# A nanobody against a phage tail assembly protein

The surface this nanobody covers, on a phage tail assembly protein from Bacillales, combines helices with neighbouring strands and loops. It offers nonpolar patches interspersed with polar and charged side chains.

Target sequence: MTENKNIFKLSKSVNFDGKEYTELTLAFGELTGSDILAAEAQYLGTGGQPTVLETSKRFQAITAAKVAKVPVELIYQLSAKDFSKITMQVQNFLLA

Starting nanobody: EVQLVESGGGLVQAGGSLRLSCVASGISISNAWMAWYRQPPGNERDWVATIYGSEKFYADSVKGRFTVSRDNAKNTLYLQMNSLEPEDTATYYCWDEGRGIWGQGTLVTVSS

This is the structural model for those sequences.
């Protein structure tokens, strides 16, 4: 079993915490309802408005960070193209 | 009741050190995403450091000078701040990401 991970390759690498990231591992299969509730709490605690969370880019970014096990600050530093792609994967997962 | 209480702030000369503490009550922080943020006077709250399990992450402005750590037995988050600069002057907040809980903050003033 060589590839059992969801790998998101960045089109533009990011330097974060002194480390260069060229990809992120997205473990969507490990998410639970508790993880979604934690993402909601983080979203609301940082000034998010209670709307349809599944289409909010900020909520999607927070969820992506939990899936990738990195601080959301890394997700915010992605290129706009990579940010749009990763948040769309989250949206598709949540609404599928 | 769930609370995060920061302490250890104060006035320190440039080049000095301080250790901040954040004692959690009503929750365990041992498996939590925990972070330190700071708010310089008249500015927005900025990310400083994050800890999750054994993983630690730092903002570029503090990397090499600050160390985040956790004592699970004391349910306490720490921030060791070395080589302090006047630009580190801020109110420092403890943050529990998964629960959306902020502490009330502790003021650090670094004089030149």
């Amino acid at each position: 079993m060589t590839e059992n991970k969801n790998i998101f390759k960045l089109s533009k690498s990011v330097n974060f915490d002194g480390k260069e990231y060229t990809e992120l591992t997205l473990a969507f299969g490990e998410l639970t309802g508790s993880d979604i509730l934690a993402a909601e709490a983080q979203y609301l605690g940082t000034g998010g408005q209670p709307t349809v969370l599944e289409t909010s880019k900020r909520f999607q970014a927070i969820t992506a960070a939990k899936v990738a096990k990195v601080p959301v600050e890394l997700i915010y530093q992605l290129s706009a193209k990579d940010f749009s792609k990763i948040t769309m994967q989250v949206q598709n997962f949540l609404l599928a | 009741e769930v609370q995060l209480v920061e302490s250890g702030g104060g006035l320190v000369q440039a080049g000095g050190s301080l250790r901040l503490s954040c004692v959690a009550s009503g929750i365990s922080i041992s498996n939590a995403w925990m972070a330190w943020y700071r708010q310089p006077p008249g500015n927005e709250r900025d990310w400083v450091a994050t800890i999750y399990g054994s993983e630690k992450f730092y903002a570029d402005s503090v990397k090499g000078r600050f160390t985040v750590s956790r004592d699970n037995a004391k349910n306490t988050l720490y921030l060791q701040m070395n080589s302090l600069e006047p630009e580190d002057t801020a109110t420092y907040y403890c943050w529990d990401e998964g629960r959306g809980i902020w502490g009330q903050g502790t003021l650090v003033t670094v004089s030149s």

Numbering runs sequentially along each chain, not by an antibody scheme. Every structure and effect here is computed rather than measured, resting on a model's assessment of the interface.

At the outset, the binder's Trp33, Trp47, Thr50 and Phe57 cover the target's Phe16 and Lys69–Pro71 loop, while its Tyr58 and Lys63 engage target Asp17. CDR3 lies along the helix bearing target Gln42, Gly45 and Thr46. Framework Tyr37 and Trp102 hydrogen-bond to target Glu73 and the Gly45 backbone, respectively.

## 1. Binder positions 57 and 97

Tyrosine in place of Phe57, with serine in place of Glu97, is predicted to weaken binding greatly. In CDR2, Phe57 rests on target Phe16 and Pro71; in CDR3, Glu97 lies against target Gln42. The variant has no reliable pose, so either substitution could be responsible.

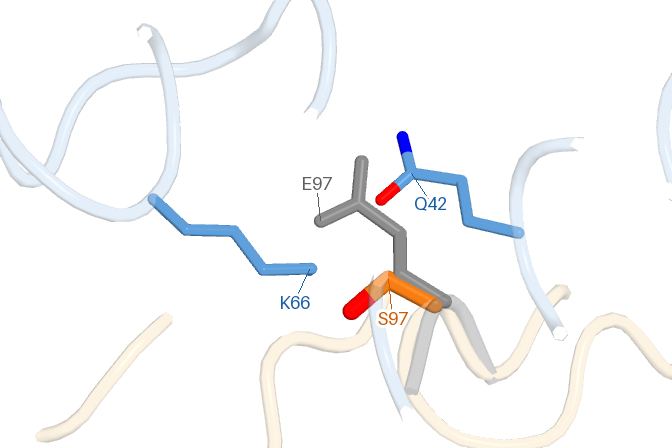
Serine in place of Glu97, overlaid on the earlier pose near target Gln42 and Lys66, with the old side chain gray, the new orange and target residues blue. Each close-up shows one of several predicted models, with close polar atoms joined by dashes; the text counts only contacts that most of the models share.

## 2. Binder positions 50, 97 and 100

With asparagine in place of Thr50, lysine in place of Glu97 and leucine in place of Gly100, the modelled complex is much weaker. Thr50 sits against target Pro71, and Gly100 grazes target Ala41 and Gly45. Charge reversal at 97 or bulk at 100 might explain why the placement becomes uncertain.

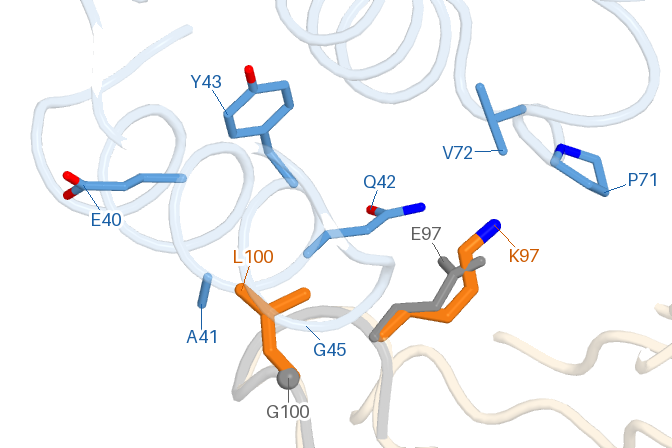
Lysine at 97 and leucine at 100, overlaid on the earlier pose near target Ala41, Gln42 and Gly45.

## 3. Binder positions 50 and 99

When methionine in place of Thr50 and tyrosine in place of Arg99 are introduced, predicted binding declines. Methionine is longer than the threonine touching target Pro71, and tyrosine removes a charge that only brushes target Ala41. Without a dependable pose, the cause stays open.

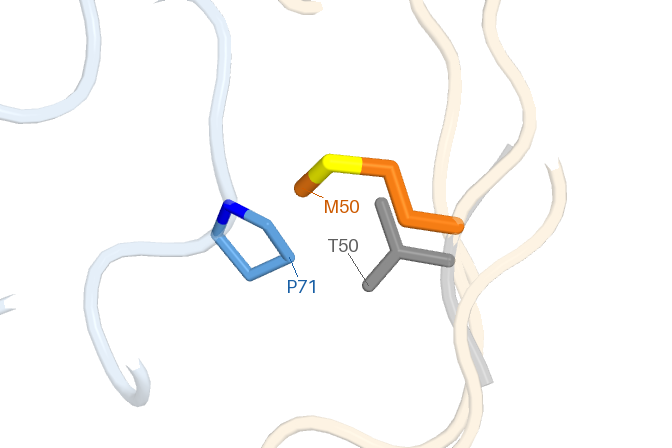
Methionine in place of Thr50, beside target Pro71.

## 4. Binder positions 97 and 98

Arginine in place of Glu97, with alanine in place of Gly98, is a probable large impairment. Gly98 skims target Ala38 and Ala41. No trustworthy pose emerges, but a positive residue at 97 might be repelled by the target's nearby Lys66.

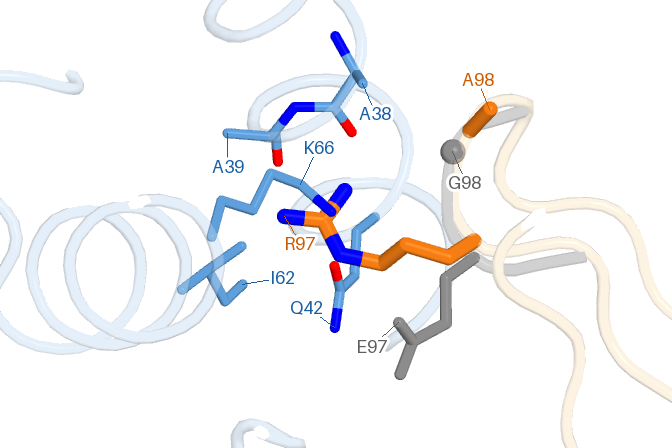
Arginine at 97 and alanine at 98, overlaid on the earlier pose near target Ala38, Gln42 and Lys66.

## 5. Binder positions 58 and 99

Leucine in place of Tyr58 and isoleucine in place of Arg99 produce much weaker predicted binding. Tyr58 bonds to target Asp17 through its backbone, which leucine shares, and Arg99 makes little contact. The old contacts do not explain why the pose becomes unreliable.

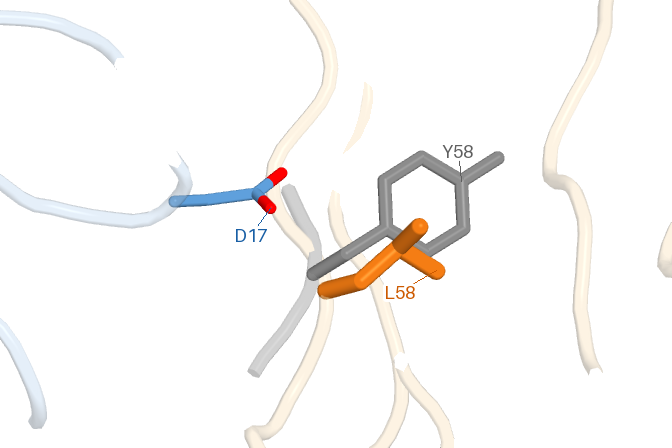
Leucine in place of Tyr58, beside target Asp17.

## 6. Binder positions 57 and 100

Asparagine in place of Phe57, with leucine in place of Gly100, is expected to weaken binding sharply. The binder cannot be placed with confidence. A small polar amide is probably a poor replacement for a ring against target Phe16 and Pro71, though the leucine could also be responsible.

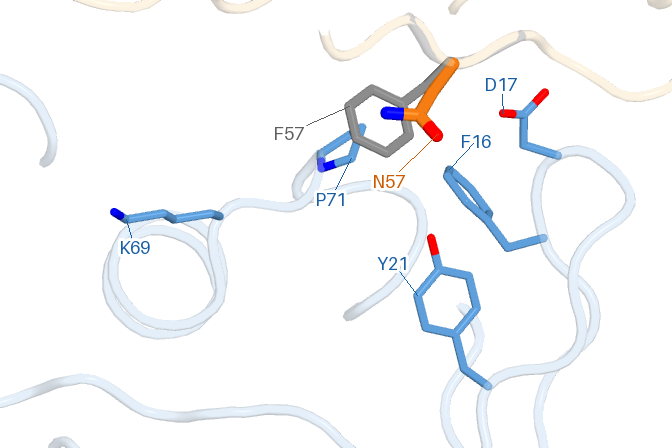
Asparagine in place of Phe57, overlaid on the earlier pose near target Phe16 and Pro71.

## 7. Binder positions 33 and 100

With tyrosine in place of Trp33 and leucine in place of Gly100, the predicted complex is far weaker. Trp33, in CDR1, spreads over target Lys69 and Val70, and tyrosine offers less surface. The pose is again unresolved, and the recurring leucine may crowd the target helix.

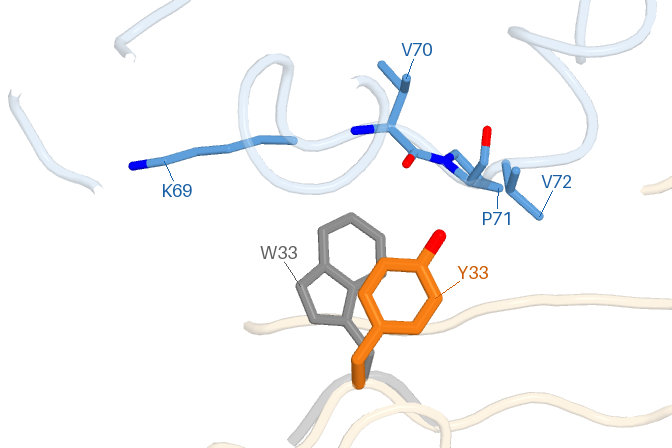
Tyrosine in place of Trp33, overlaid on the earlier pose near target Lys69 and Val70.

## 8. Binder positions 97 and 98

When aspartate is introduced in place of both Glu97 and Gly98, predicted binding improves. Asp97 stays against target Gln42 and adds a hydrogen bond to it, while Asp98 settles onto target Ala38. Both form salt bridges with target Lys66, which plausibly explains the gain. This variant becomes the best design so far.

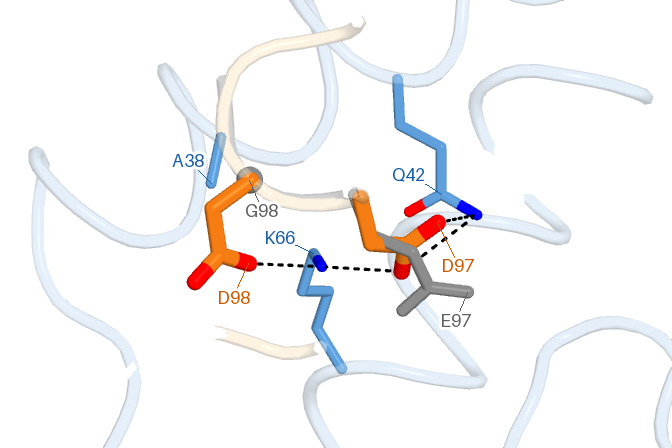
Aspartates at 97 and 98, with target Ala38, Gln42 and Lys66.

## 9. Binder positions 97, 98 and 99

Serine in place of Asp97, glycine in place of Asp98 and lysine in place of Arg99 amount to a probable major impairment. Ser97 hydrogen-bonds to target Lys66 but leaves Gln42, Gly98 only skims target Ala38, and Lys99 finds no consistent partner. Both salt bridges vanish, suggesting that a neutral hydrogen bond cannot replace them.

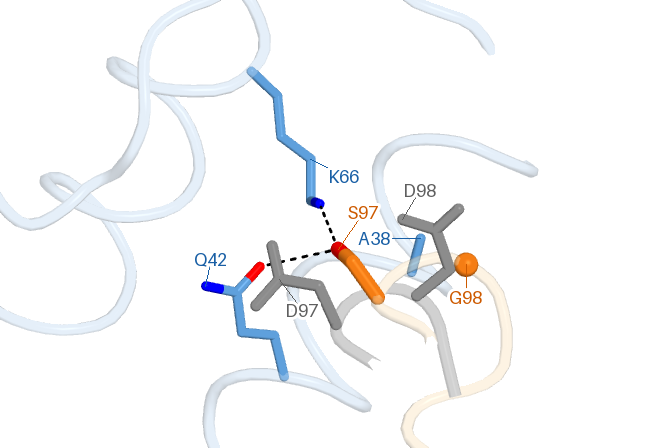
Serine at 97 and glycine at 98, with target Ala38, Gln42 and Lys66.

## 10. Binder positions 57 and 97

Tyrosine in place of Phe57 and glutamate in place of Asp97 leave predicted binding about the same. Tyr57 still covers target Phe16 and Pro71, although binder Trp47 loses Pro71. Glu97 touches target Gln42 but gives up the hydrogen bond and salt bridge, and approaches the like-charged target Glu73. The retained Asp98 may cushion these losses. Neither substitution is carried forward.

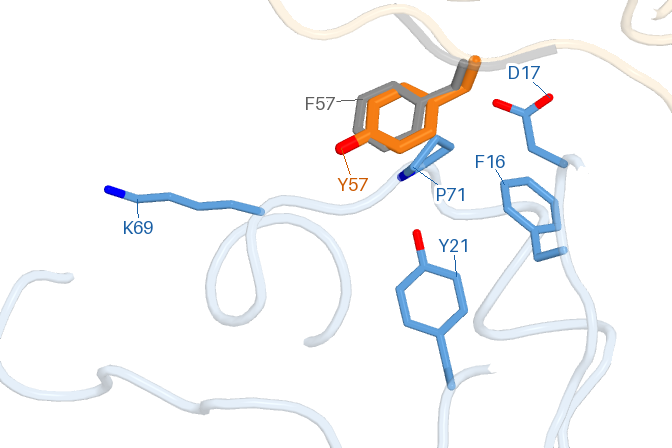
Tyrosine in place of Phe57, with target Phe16 and Pro71.

## 11. Binder positions 58 and 100

Asparagine in place of Tyr58, with leucine in place of Gly100, is predicted to weaken binding severely. No credible pose shows whether the backbone bond to target Asp17 survives. Leucine at 100 has now accompanied large losses with varied partners, hinting at limited room beside target Ala41 and Gly45.

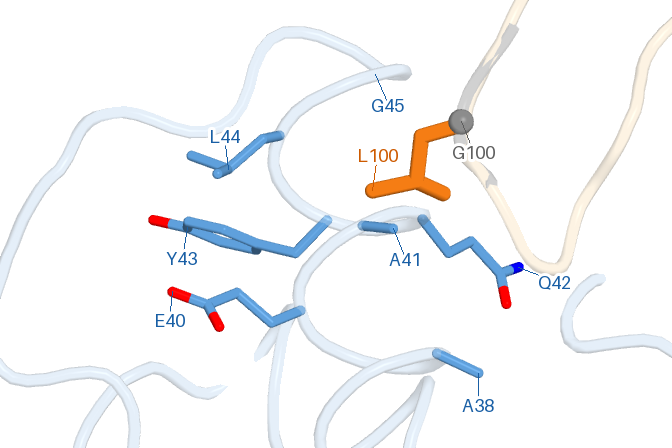
Leucine in place of Gly100, overlaid on the earlier pose near target Ala41 and Gly45.

## 12. Binder positions 58, 97 and 100

With lysine in place of Tyr58, glutamate in place of Asp97 and histidine in place of Gly100, the computed complex is much weaker. Its geometry is uncertain. Glutamate was tolerated in variant 10, and lysine should complement target Asp17, so suspicion falls on replacing the glycine.

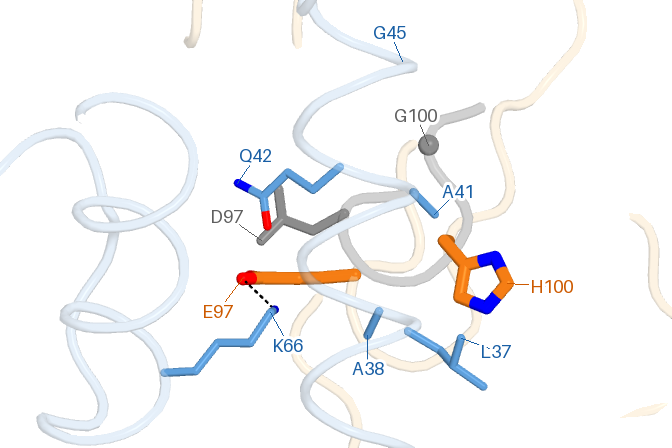
Glutamate at 97 and histidine at 100, near target Ala41, Gln42, Gly45 and Lys66.

## 13. Binder positions 57, 58 and 97

When tyrosine in place of Phe57 joins glutamine in place of both Tyr58 and Asp97, predicted binding declines steeply. No firm pose results. Since Tyr57 was tolerated in variant 10, the glutamines are likelier causes; neutral Gln97 cannot form a salt bridge with target Lys66.

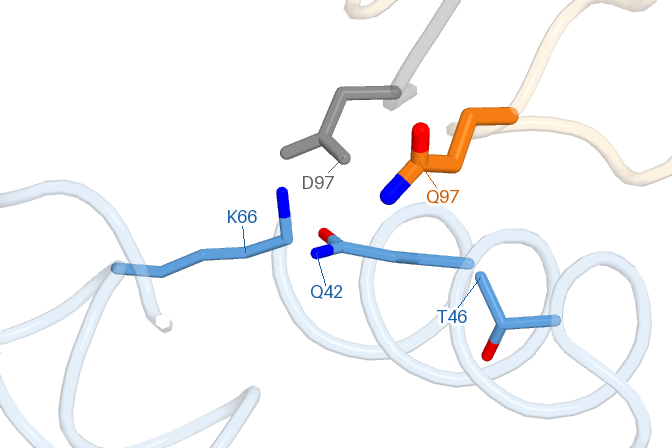
Glutamine in place of Asp97, near target Gln42 and Lys66.

## 14. Binder positions 50, 99 and 100

Aspartate in place of Thr50, serine in place of Arg99 and asparagine in place of Gly100 are a probable large impairment. The placement is unreliable. A charge against nonpolar target Pro71 could be costly, as could altering the CDR3 residues beside target Ala41.

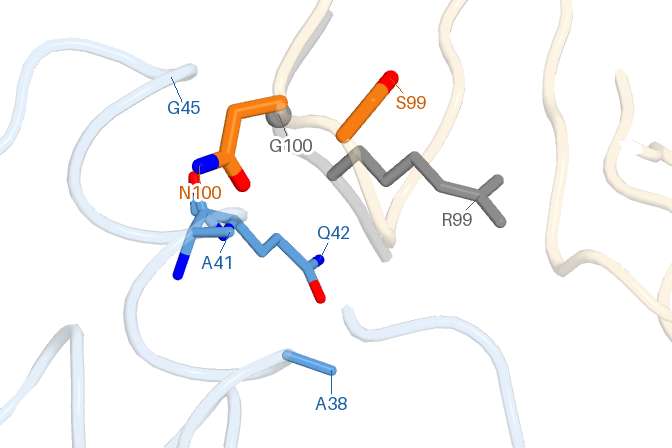
Serine at 99 and asparagine at 100, overlaid on the earlier pose near target Ala41 and Gly45.

## 15. Binder positions 58 and 97

Arginine in place of Tyr58 and glutamate in place of Asp97 produce tighter predicted binding. Arg58 keeps the backbone bond to target Asp17 and adds a salt bridge, while binder Lys63 loses its bridge and packing there. Glu97 drops the hydrogen bond to target Gln42 but still touches it and pairs with target Lys66. Arginine is the likelier contributor, though it is not tested alone. This is now the best design so far.

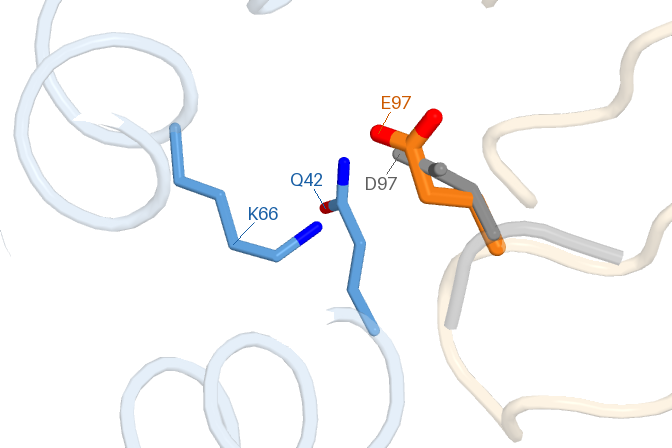
Glutamate in place of Asp97, with target Gln42 and Lys66.

## 16. Binder positions 57, 58 and 95

Tyrosine in place of Phe57, lysine in place of Arg58 and phenylalanine in place of Trp95 are predicted to strengthen binding. Each preserves its predecessor's contacts: Tyr57 with target Phe16 and Pro71, Lys58 with target Asp17, and Phe95 with target Gln42, Gly45 and Thr46. Binder Trp33 takes over from Trp47 on target Pro71, while binder Glu97 loses its salt bridge and nears target Glu73. These shifts do not clearly explain the gain. All three substitutions enter the best design so far.

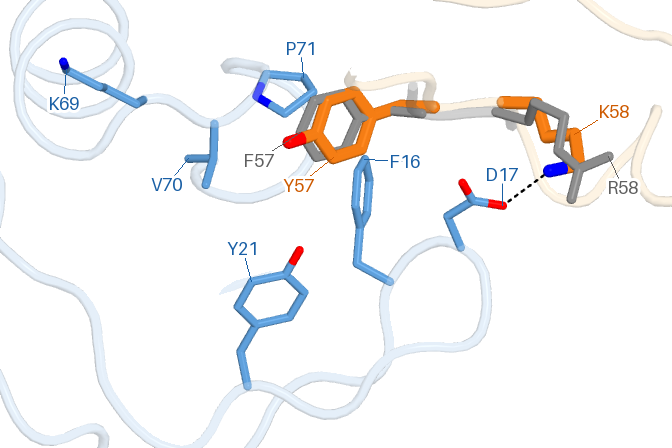
Tyrosine at 57 and lysine at 58, with target Phe16, Asp17 and Pro71.

## 17. Binder positions 58 and 95

With asparagine in place of both Lys58 and Phe95, the modelled complex is far weaker and has no dependable pose. One substitution removes the charge facing target Asp17, the other the ring lying across target Gln42, Gly45 and Thr46. Either loss could matter.

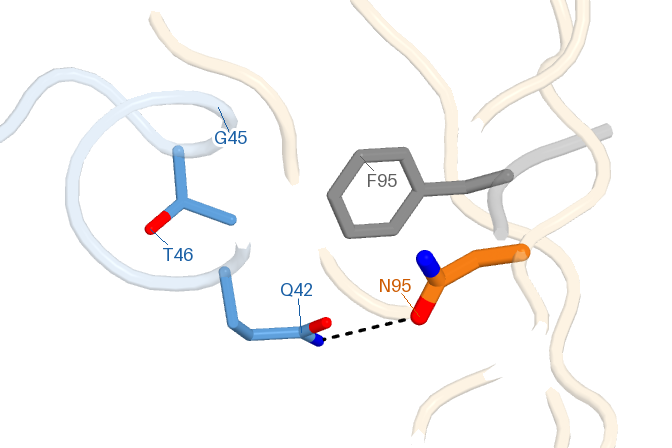
Asparagine in place of Phe95, near target Gln42, Gly45 and Thr46.

## 18. Binder positions 33, 97 and 99

When glutamate in place of Trp33, threonine in place of Glu97 and phenylalanine in place of Arg99 are introduced, predicted binding falls sharply. The pose is unresolved. Glutamate might attract target Lys69, but probably cannot replace a broad ring over Val70 and Pro71; the acid beside target Gln42 also goes.

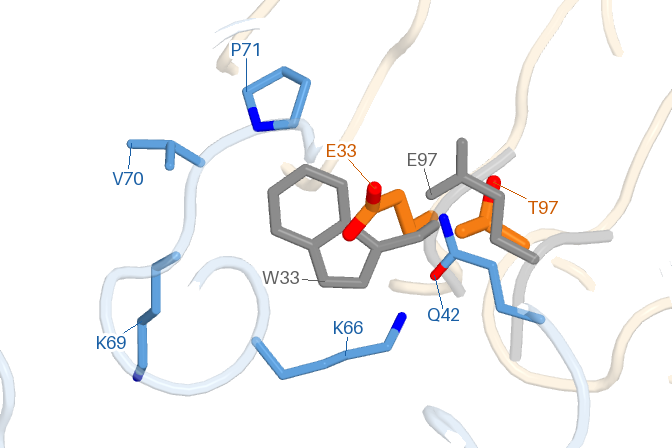
Glutamate at 33 and threonine at 97, overlaid on the earlier pose near target Gln42, Lys69, Val70 and Pro71.

## What the target wants

The best design overall is variant 16, predicted to bind far better than the start, with a confidently modelled interface. It carries Tyr57, Lys58, Phe95 and Asp98, with position 97 back at glutamate.

Final nanobody: EVQLVESGGGLVQAGGSLRLSCVASGISISNAWMAWYRQPPGNERDWVATIYGSEKYKADSVKGRFTVSRDNAKNTLYLQMNSLEPEDTATYYCFDEDRGIWGQGTLVTVSS

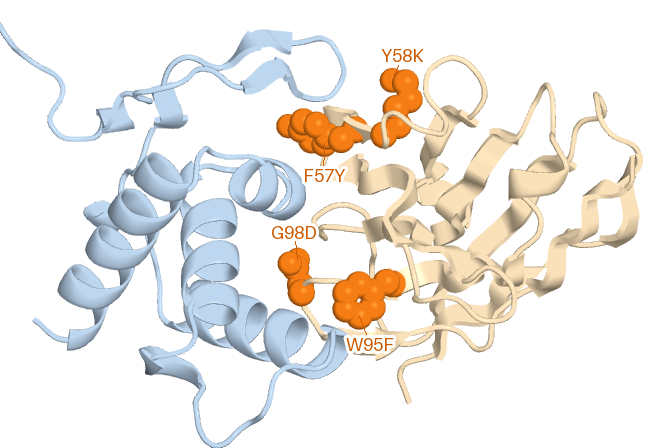
The final complex, with the target pale blue, the binder pale orange and side chains that differ from the start as orange spheres.

The predictions favor aromatic packing flanked by complementary charges. On the binder, that means Trp33, Trp47 and a ring at 57 over the target's Phe16 and Lys69–Pro71 loop, plus a ring at 95 on the target helix. They favor lysine or arginine at 58 for target Asp17, aspartate at 98 for target Lys66, and either acid at 97 beside target Gln42. Binder Tyr37 and Trp102 retain their hydrogen bonds but are never varied.

The predictions disfavor neutral or positive residues at binder position 97, small polar replacements for the rings, and replacing binder Thr50, Arg99 or, especially, Gly100. Because substitutions always come in combination, each preference remains an inference.